Mutating a nanobody against a Mov34/MPN/PAD-1 family protein

The target is a Mov34/MPN/PAD-1 family protein from Alicyclobacillus acidiphilus.

Target sequence: MTLWNESRSVYPAALLAALVDHAIAAWPNECVGLVVSRGDRAWAIPLPAAASPTQVWALEDWLISTLYSLEDAGIPILAAYHSHPGGLAAPSEADVHFAATARDHILLVKTNGTFIPKVFTWTADLK

Starting nanobody, numbered sequentially along the chain: QVKLQESGGGLVQPGESLTLSCAVSVRIDDLFSVGWYRQAPGKQREMVASITSNGNTRYLDSVKGRFTVSRDNTKNTVKLQMNSLKPEDTAIYYCNANLFEGVFLNQYWGQGTQVTVSS

A model of the two together, with the target as the first chain:
């Protein structure tokens, strides 16, 4: 059963480039973060995390503090993102818990020496 | 680049108070959030207190009611008033600030100030 549909990216190129920069800086480990809307712009929020080349967990206290601050400021979350340094081009079932923070998930897939963003939209009801 | 400098740490006895101060090199009103983290030996760094840009505060449960975070826009400082200190409050305390720059929300950290509560 697929909980995700891949969709065309509507995110600005400068934002996607910043996510790629984060994935490159974290290599060979996975990276994780959020994309938010503030003013007329999209912004990336890299999250501190425990990570390996195949798994990533955002540090809970920092994530919760960040979510509180975003909610207090009325800043909507557009997407969550993370990277797959091994090149797997689809989210795993383990990625589901993090995906519940936003409707979209941006997967940064290692391809030909860099990362290519792929956008997935959550198809199940958000909890 | 945002620079943060903590001061006010020291050695105190249980039940005493300390005030930590953090000097910030940019206007506090330009920051998305500011706060205090601490790290005891052998433990992960944990959030102690934070202030959002709207002035709302959040506290670690174990310090709620004893610690108060505030900002002083005139002096460009963030303060942490620590009352009724306990030995478990012993840690290095770090000032933290977050600022939207370029395309990122960037984090900045001070060098830390030691707080020691003797038994």
């Amino acid at each position: 059963m697929t909980l995700w549909n891949e969709s065309r990216s509507v995110y600005p190129a400068a934002l996607l480039a910043a996510l790629v920069d984060h994935a490159i800086a974290a290599w060979p480990n996975e990276c994780v973060g959020l994309v938010v809307s503030r003013g007329d712009r999209a912004w990336a929020i890299p999250l501190p995390a425990a990570a390996s080349p195949t798994q990533v967990w955002a540090l809970e206290d920092w994530l919760i503090s960040t979510l509180y601050s975003l909610e207090d400021a009325g800043i909507p979350i557009l997407a969550a993102y993370h990277s797959h340094p091994g090149g797997l081009a689809a989210p795993s079932e383990a990625d589901v818990h993090f995906a519940a923070t936003a409707r979209d998930h941006i997967l940064l897939v290692k391809t030909n020496g860099t990362f290519i963003p792929k956008v997935f939209t959550w198809t199940a009801d958000l909890k | 680049q945002v620079k943060l400098q903590e001061s006010g740490g020291g050695l105190v006895q249980p039940g005493e108070s300390l005030t930590l101060s953090c000097a910030v090199s940019v206007r506090i009103d330009d920051l998305f959030s500011v706060g205090w983290y601490r790290q005891a030996p052998g433990k992960q760094r944990e959030m102690v207190a934070s202030i959002t840009s709207n002035g709302n505060t959040r506290y670690l449960d174990s310090v709620k009611g004893r610690f108060t975070v505030s900002r002083d826009n005139t002096k460009n400082t963030v303060k942490l008033q620590m009352n009724s200190l306990k030995p478990e409050d012993t840690a290095i305390y770090y000032c933290n600030a977050n600022l939207f720059e370029g395309v990122f929300l960037n984090q900045y950290w001070g060098q830390g100030t030691q707080v020691t509560v003797s038994s």

Every structure here, and every gain, loss or lack of change in binding, is computed rather than measured.

The first design carries R58L in the nanobody's CDR2, and predicted affinity falls sharply. In the parent, meaning the best design so far, Arg58 lies against Tyr68 on a target helix. With leucine, the complex cannot be modelled reliably, so there are no new contacts to compare. This parent may depend on arginine's long reach, and it stays as it is.

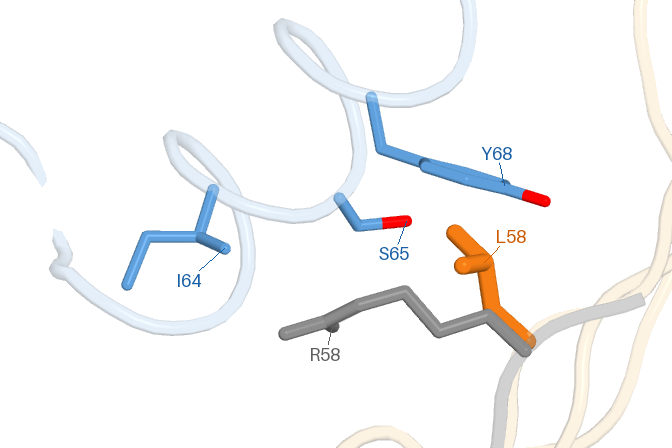
R58L laid onto the parent's pose near target Ile64, Ser65 and Tyr68, with the old side chain gray, the new one orange and target residues blue. These views use one predicted model apiece and draw its polar contacts as dashes; the text follows the consensus of the predictions, so the two can differ.

D29E, in CDR1, is predicted to be neutral. Neither aspartate nor glutamate makes a lasting contact with the target here. Lengthening the side chain by one carbon while keeping its charge probably goes unnoticed at the interface, and the mutation is not kept.

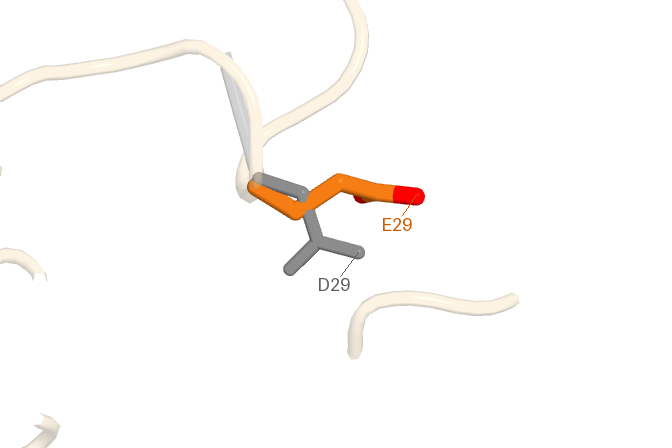
D29E, with no target residue near enough to be drawn.

F100G, in CDR3, is predicted to weaken binding greatly. The parent's Phe100 rests against target Arg38, Trp43 and Ile75, a patch offering flat and nonpolar surfaces to an aromatic ring. Glycine removes the side chain altogether, presumably leaving that patch uncovered, and no convincing bound arrangement emerges.

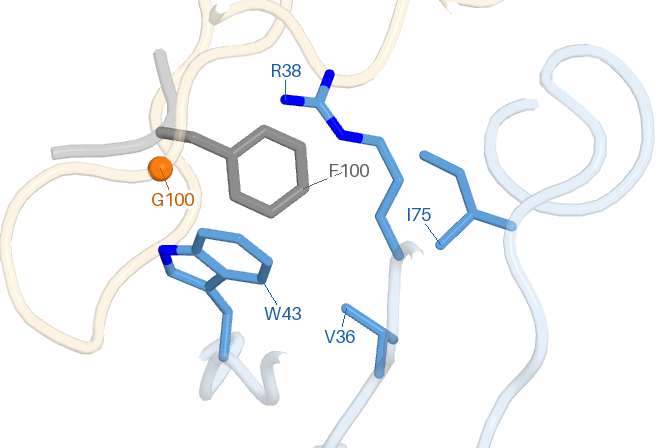
F100G with target Val36, Arg38, Trp43 and Ile75.

The next design, T52K in CDR2, is far inferior by the score. Thr52 sits against target Ser69 and Asp72 and hydrogen bonds to the latter. Lysine might seem a natural partner for an aspartate, but this design has no dependable placement on the target. A long, charged side chain probably cannot fit where the short threonine meets the helix.

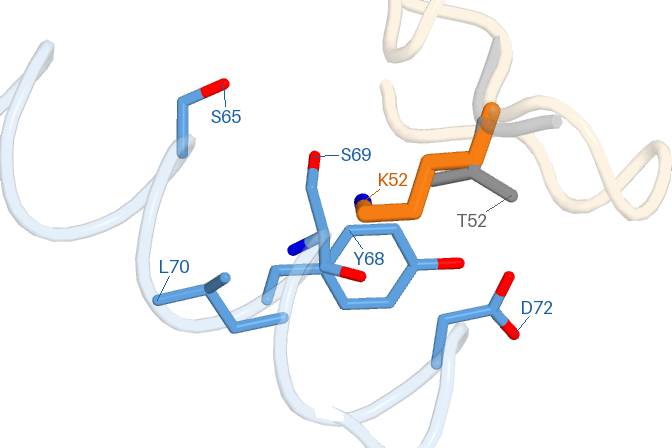
T52K laid onto the parent's pose, with target Ser65, Tyr68, Ser69, Leu70 and Asp72.

With F100R, predicted affinity decreases steeply. The nanobody's ring against target Arg38, Trp43 and Ile75 gives way to a flexible, positive side chain, and the binding mode becomes uncertain. Repulsion from target Arg38 and the loss of nonpolar packing are both plausible causes.

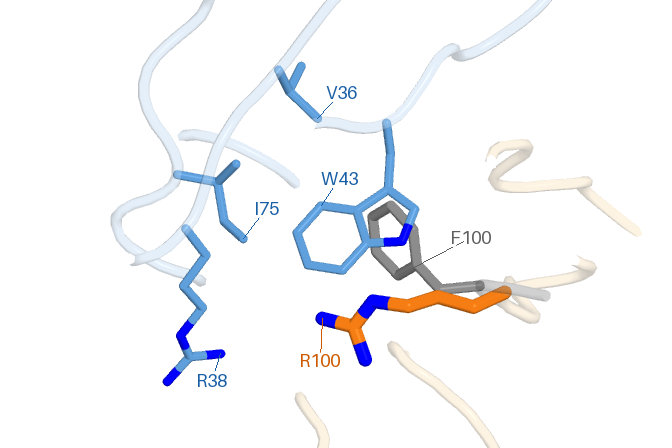
F100R with target Val36, Arg38, Trp43 and Ile75.

F100L is predicted to be strongly deleterious, again without a trustworthy model of the complex. Leucine is hydrophobic, but smaller than phenylalanine and branched rather than flat. This suggests that the patch around target Trp43 needs a particular shape as well as nonpolar character.

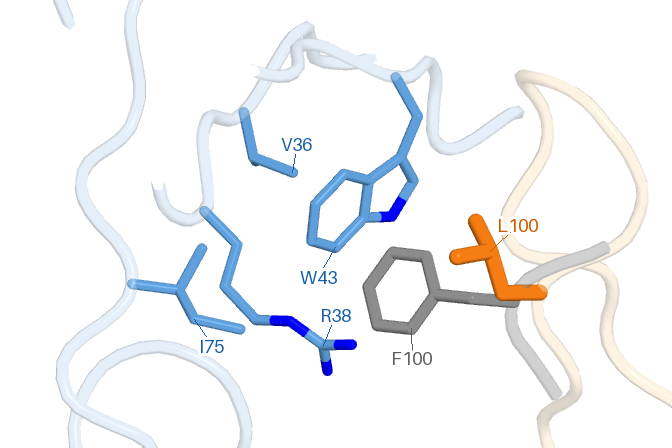
F100L with target Val36, Arg38, Trp43 and Ile75.

Further along CDR3, L105F brings a large fall in predicted affinity. Like leucine, the phenylalanine touches target Ile45 and makes a backbone hydrogen bond with target Ala44. The differences lie elsewhere: nanobody Tyr37 moves from target Trp62 to Ser65, while nanobody Phe32 and Thr52 lose their packing with target Leu70 and Ser69, respectively. The bulkier ring may shift the nanobody against the helix, so Leu105 stays.

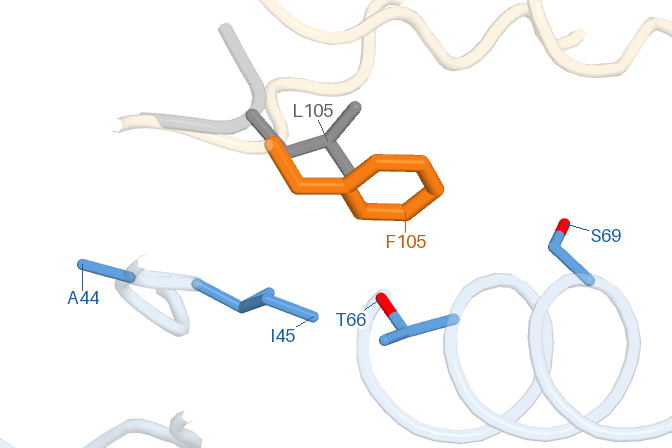
L105F with target Ala44, Ile45, Thr66 and Ser69.

G102L, also in CDR3, is predicted to weaken binding. The backbone of Gly102 hydrogen bonds to target Arg41, and leucine keeps that bond while adding nothing. The contacts do not explain the decline, though a hydrophobic side chain with nothing to pack against could be a cost.

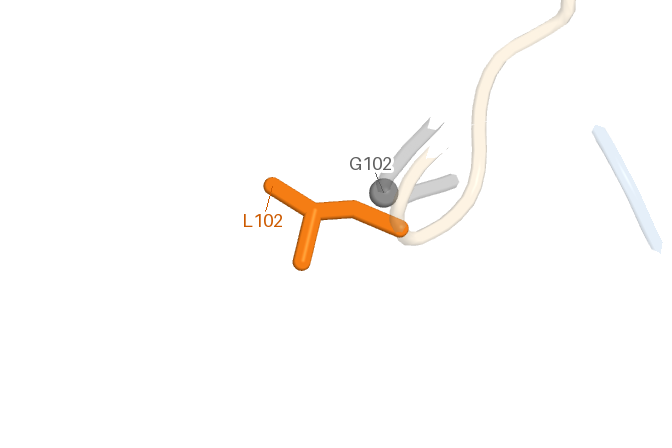
G102L, with no target residue near enough to be drawn.

With N54R in CDR2, predicted affinity rises. Asn54 hydrogen bonds to the backbone of target Asp72, whereas arginine lies against that residue. Its positive charge may suit the acidic neighbor, although no salt bridge is seen. Elsewhere, the backbone of framework Met47 gains a hydrogen bond to target Asp61, and nanobody Val103 loses touch with target Ala18. This design becomes the parent.

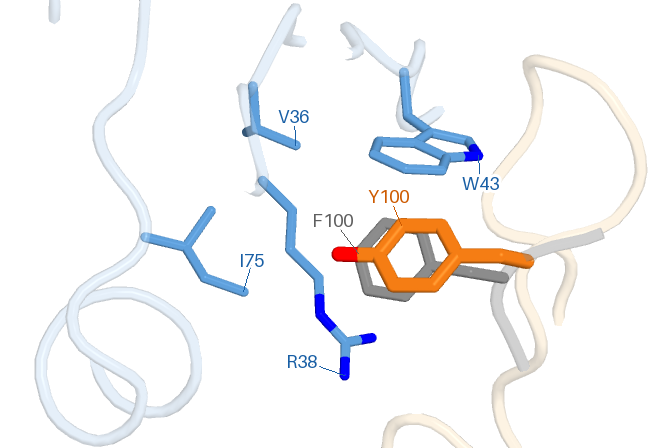
F100Y with target Val36, Arg38, Trp43 and Ile75.



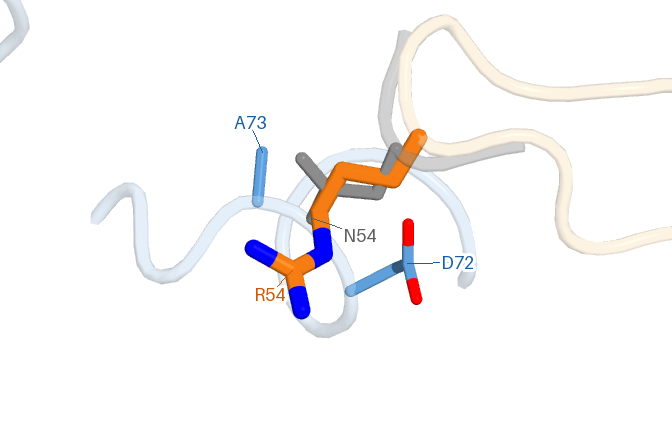
N54R with target Asp72 and Ala73.

Adding F32L in CDR1 makes the design inferior by the score. Phe32 spans target Ser69, Leu70 and Ile75, but leucine reaches only Ser69. Nanobody Phe100 picks up target Val36, yet the new Met47 hydrogen bond disappears, as does the packing of nanobody Thr52 and Gln107 on target Ser69 and Pro48. The smaller side chain seems unable to cover the nonpolar surface at the helix's end, and Phe32 is retained.

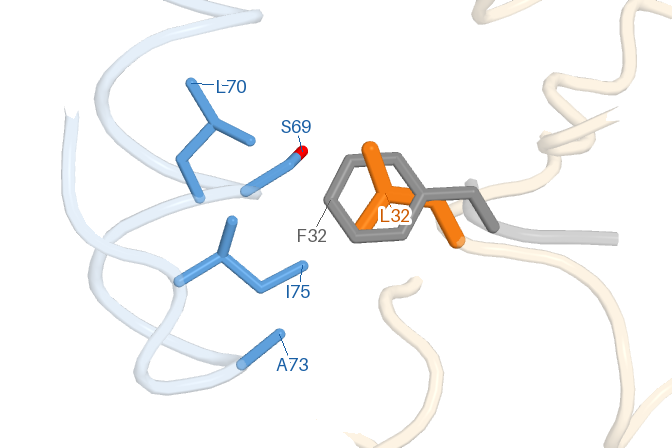
F32L with target Ser69, Leu70, Ala73 and Ile75.

S33N, at the neighboring CDR1 position, is predicted to strengthen binding. Serine only grazes target Ser69, whereas asparagine packs against it and forms a hydrogen bond, its longer polar side chain apparently closing the gap. Nanobody Phe100, Val103 and Leu105 also gain contacts with target Val36, Ala18 and Trp62, respectively, while Gln107 leaves target Pro48. The parent is now S33N/N54R.

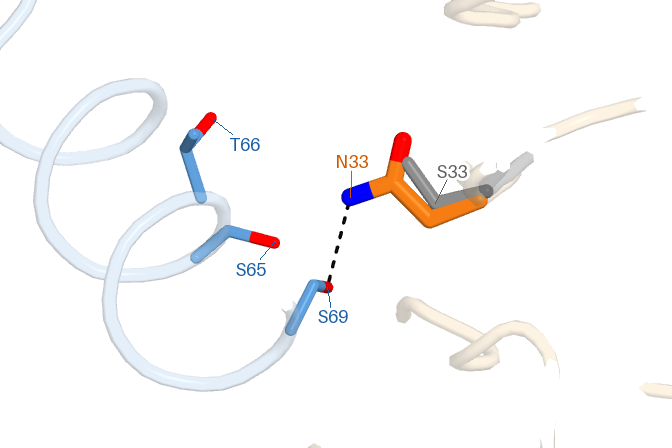
S33N with target Ser65, Thr66 and Ser69.

G102D leaves predicted affinity essentially unchanged. The backbone hydrogen bond to target Arg41 persists. Nanobody Asn56 gains packing on target Asp72, and Gln107 engages target Pro46 and Pro48, but Leu105 loses target Trp62. Glycine therefore seems dispensable in this parent, and aspartate may tolerate an exposed position better than leucine does. The mutation is not carried forward.

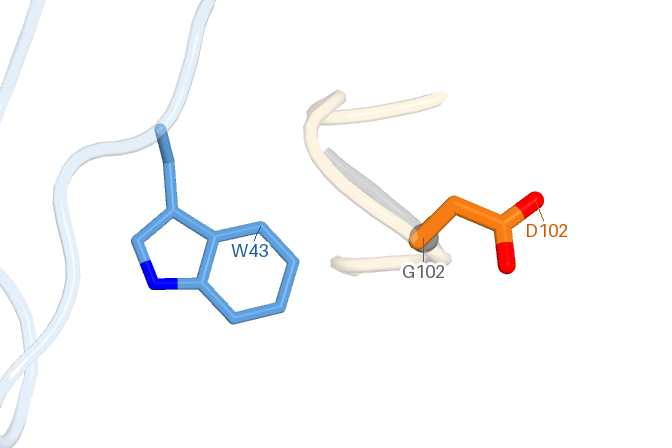
G102D with target Trp43.

R58L, now made on the S33N/N54R parent, is predicted to be beneficial. Leucine takes over arginine's contact with target Tyr68, offering a nonpolar surface to the ring. Around it, the backbone of nanobody Thr57 hydrogen bonds to that tyrosine and Asn56 settles against target Asp72. Framework Arg45 forms a salt bridge with target Asp61, which loses its bond to Met47. The same mutation is predicted to be very harmful in the starting nanobody, so the two intervening mutations may anchor the helix well enough for leucine to serve; their separate roles are untested. S33N/N54R/R58L becomes the parent.

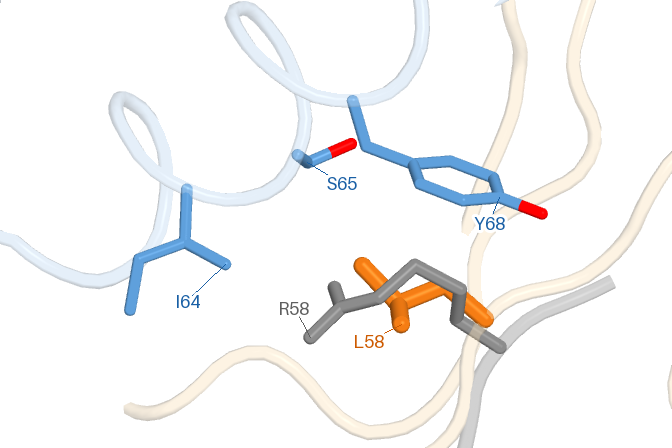
R58L with target Ile64, Ser65 and Tyr68.

V103M, in CDR3, is predicted to be neutral. Methionine preserves valine's contact with target Ala18 and its backbone hydrogen bond with target Ala44, and extends to target Ala14 and Leu15. The cost of ordering a flexible side chain may offset the extra packing, and the parent keeps Val103.

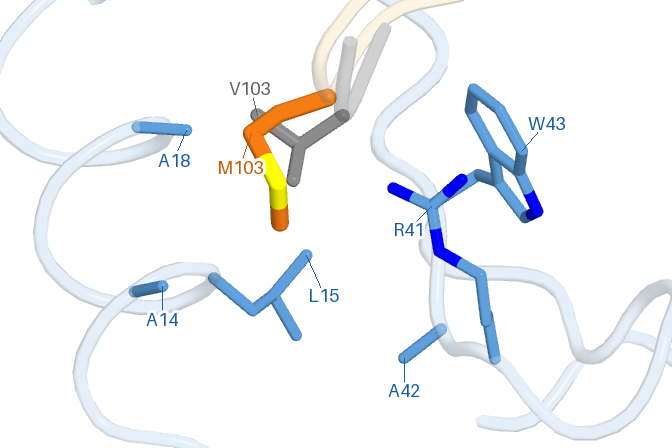
V103M with target Ala14, Leu15, Ala18, Arg41, Ala42 and Trp43.

The best design overall is S33N/N54R/R58L, with a confidently modelled interface and a predicted affinity far above that of the starting nanobody.

Final sequence: QVKLQESGGGLVQPGESLTLSCAVSVRIDDLFNVGWYRQAPGKQREMVASITSRGNTLYLDSVKGRFTVSRDNTKNTVKLQMNSLKPEDTAIYYCNANLFEGVFLNQYWGQGTQVTVSS

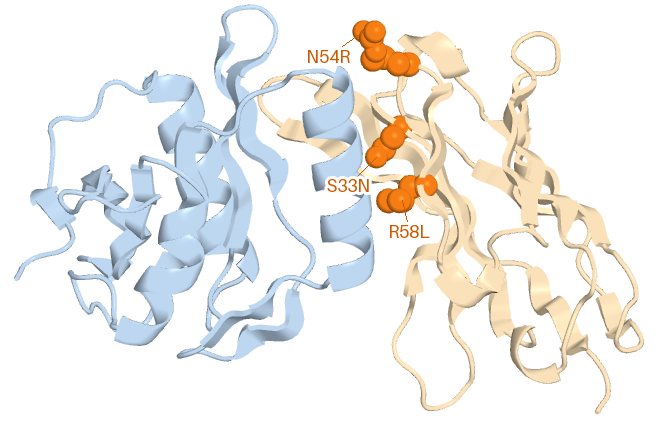
The whole final complex, with the target pale blue, the nanobody pale orange and the S33N/N54R/R58L side chains as orange spheres.

The predictions favor a binder that holds two surfaces of this target. On the target strands, CDR3 supplies backbone hydrogen bonds from Val103 and Leu105 to target Ala44, with phenylalanine preferred at position 100 and leucine at 105. Along the target helix from Asp61 to Ala73, the favored nanobody residues are an aromatic Phe32, hydrogen bonding Asn33 and Thr52, and Arg54 beside target Asp72. Leu58 is favored with Asn33 and Arg54 already present. Framework Tyr37 and Trp109 cover target Trp62, and Arg45 pairs with target Asp61.

The predictions argue against replacing Phe100, shrinking Phe32, enlarging Leu105, or placing lysine at 52 or leucine at 102. Even F100Y, made on the starting nanobody, is predicted to weaken binding greatly and yields no reliable complex, perhaps because the patch around target Trp43 cannot accommodate an added hydroxyl. Close fit appears to matter more than chemical resemblance or extra contacts.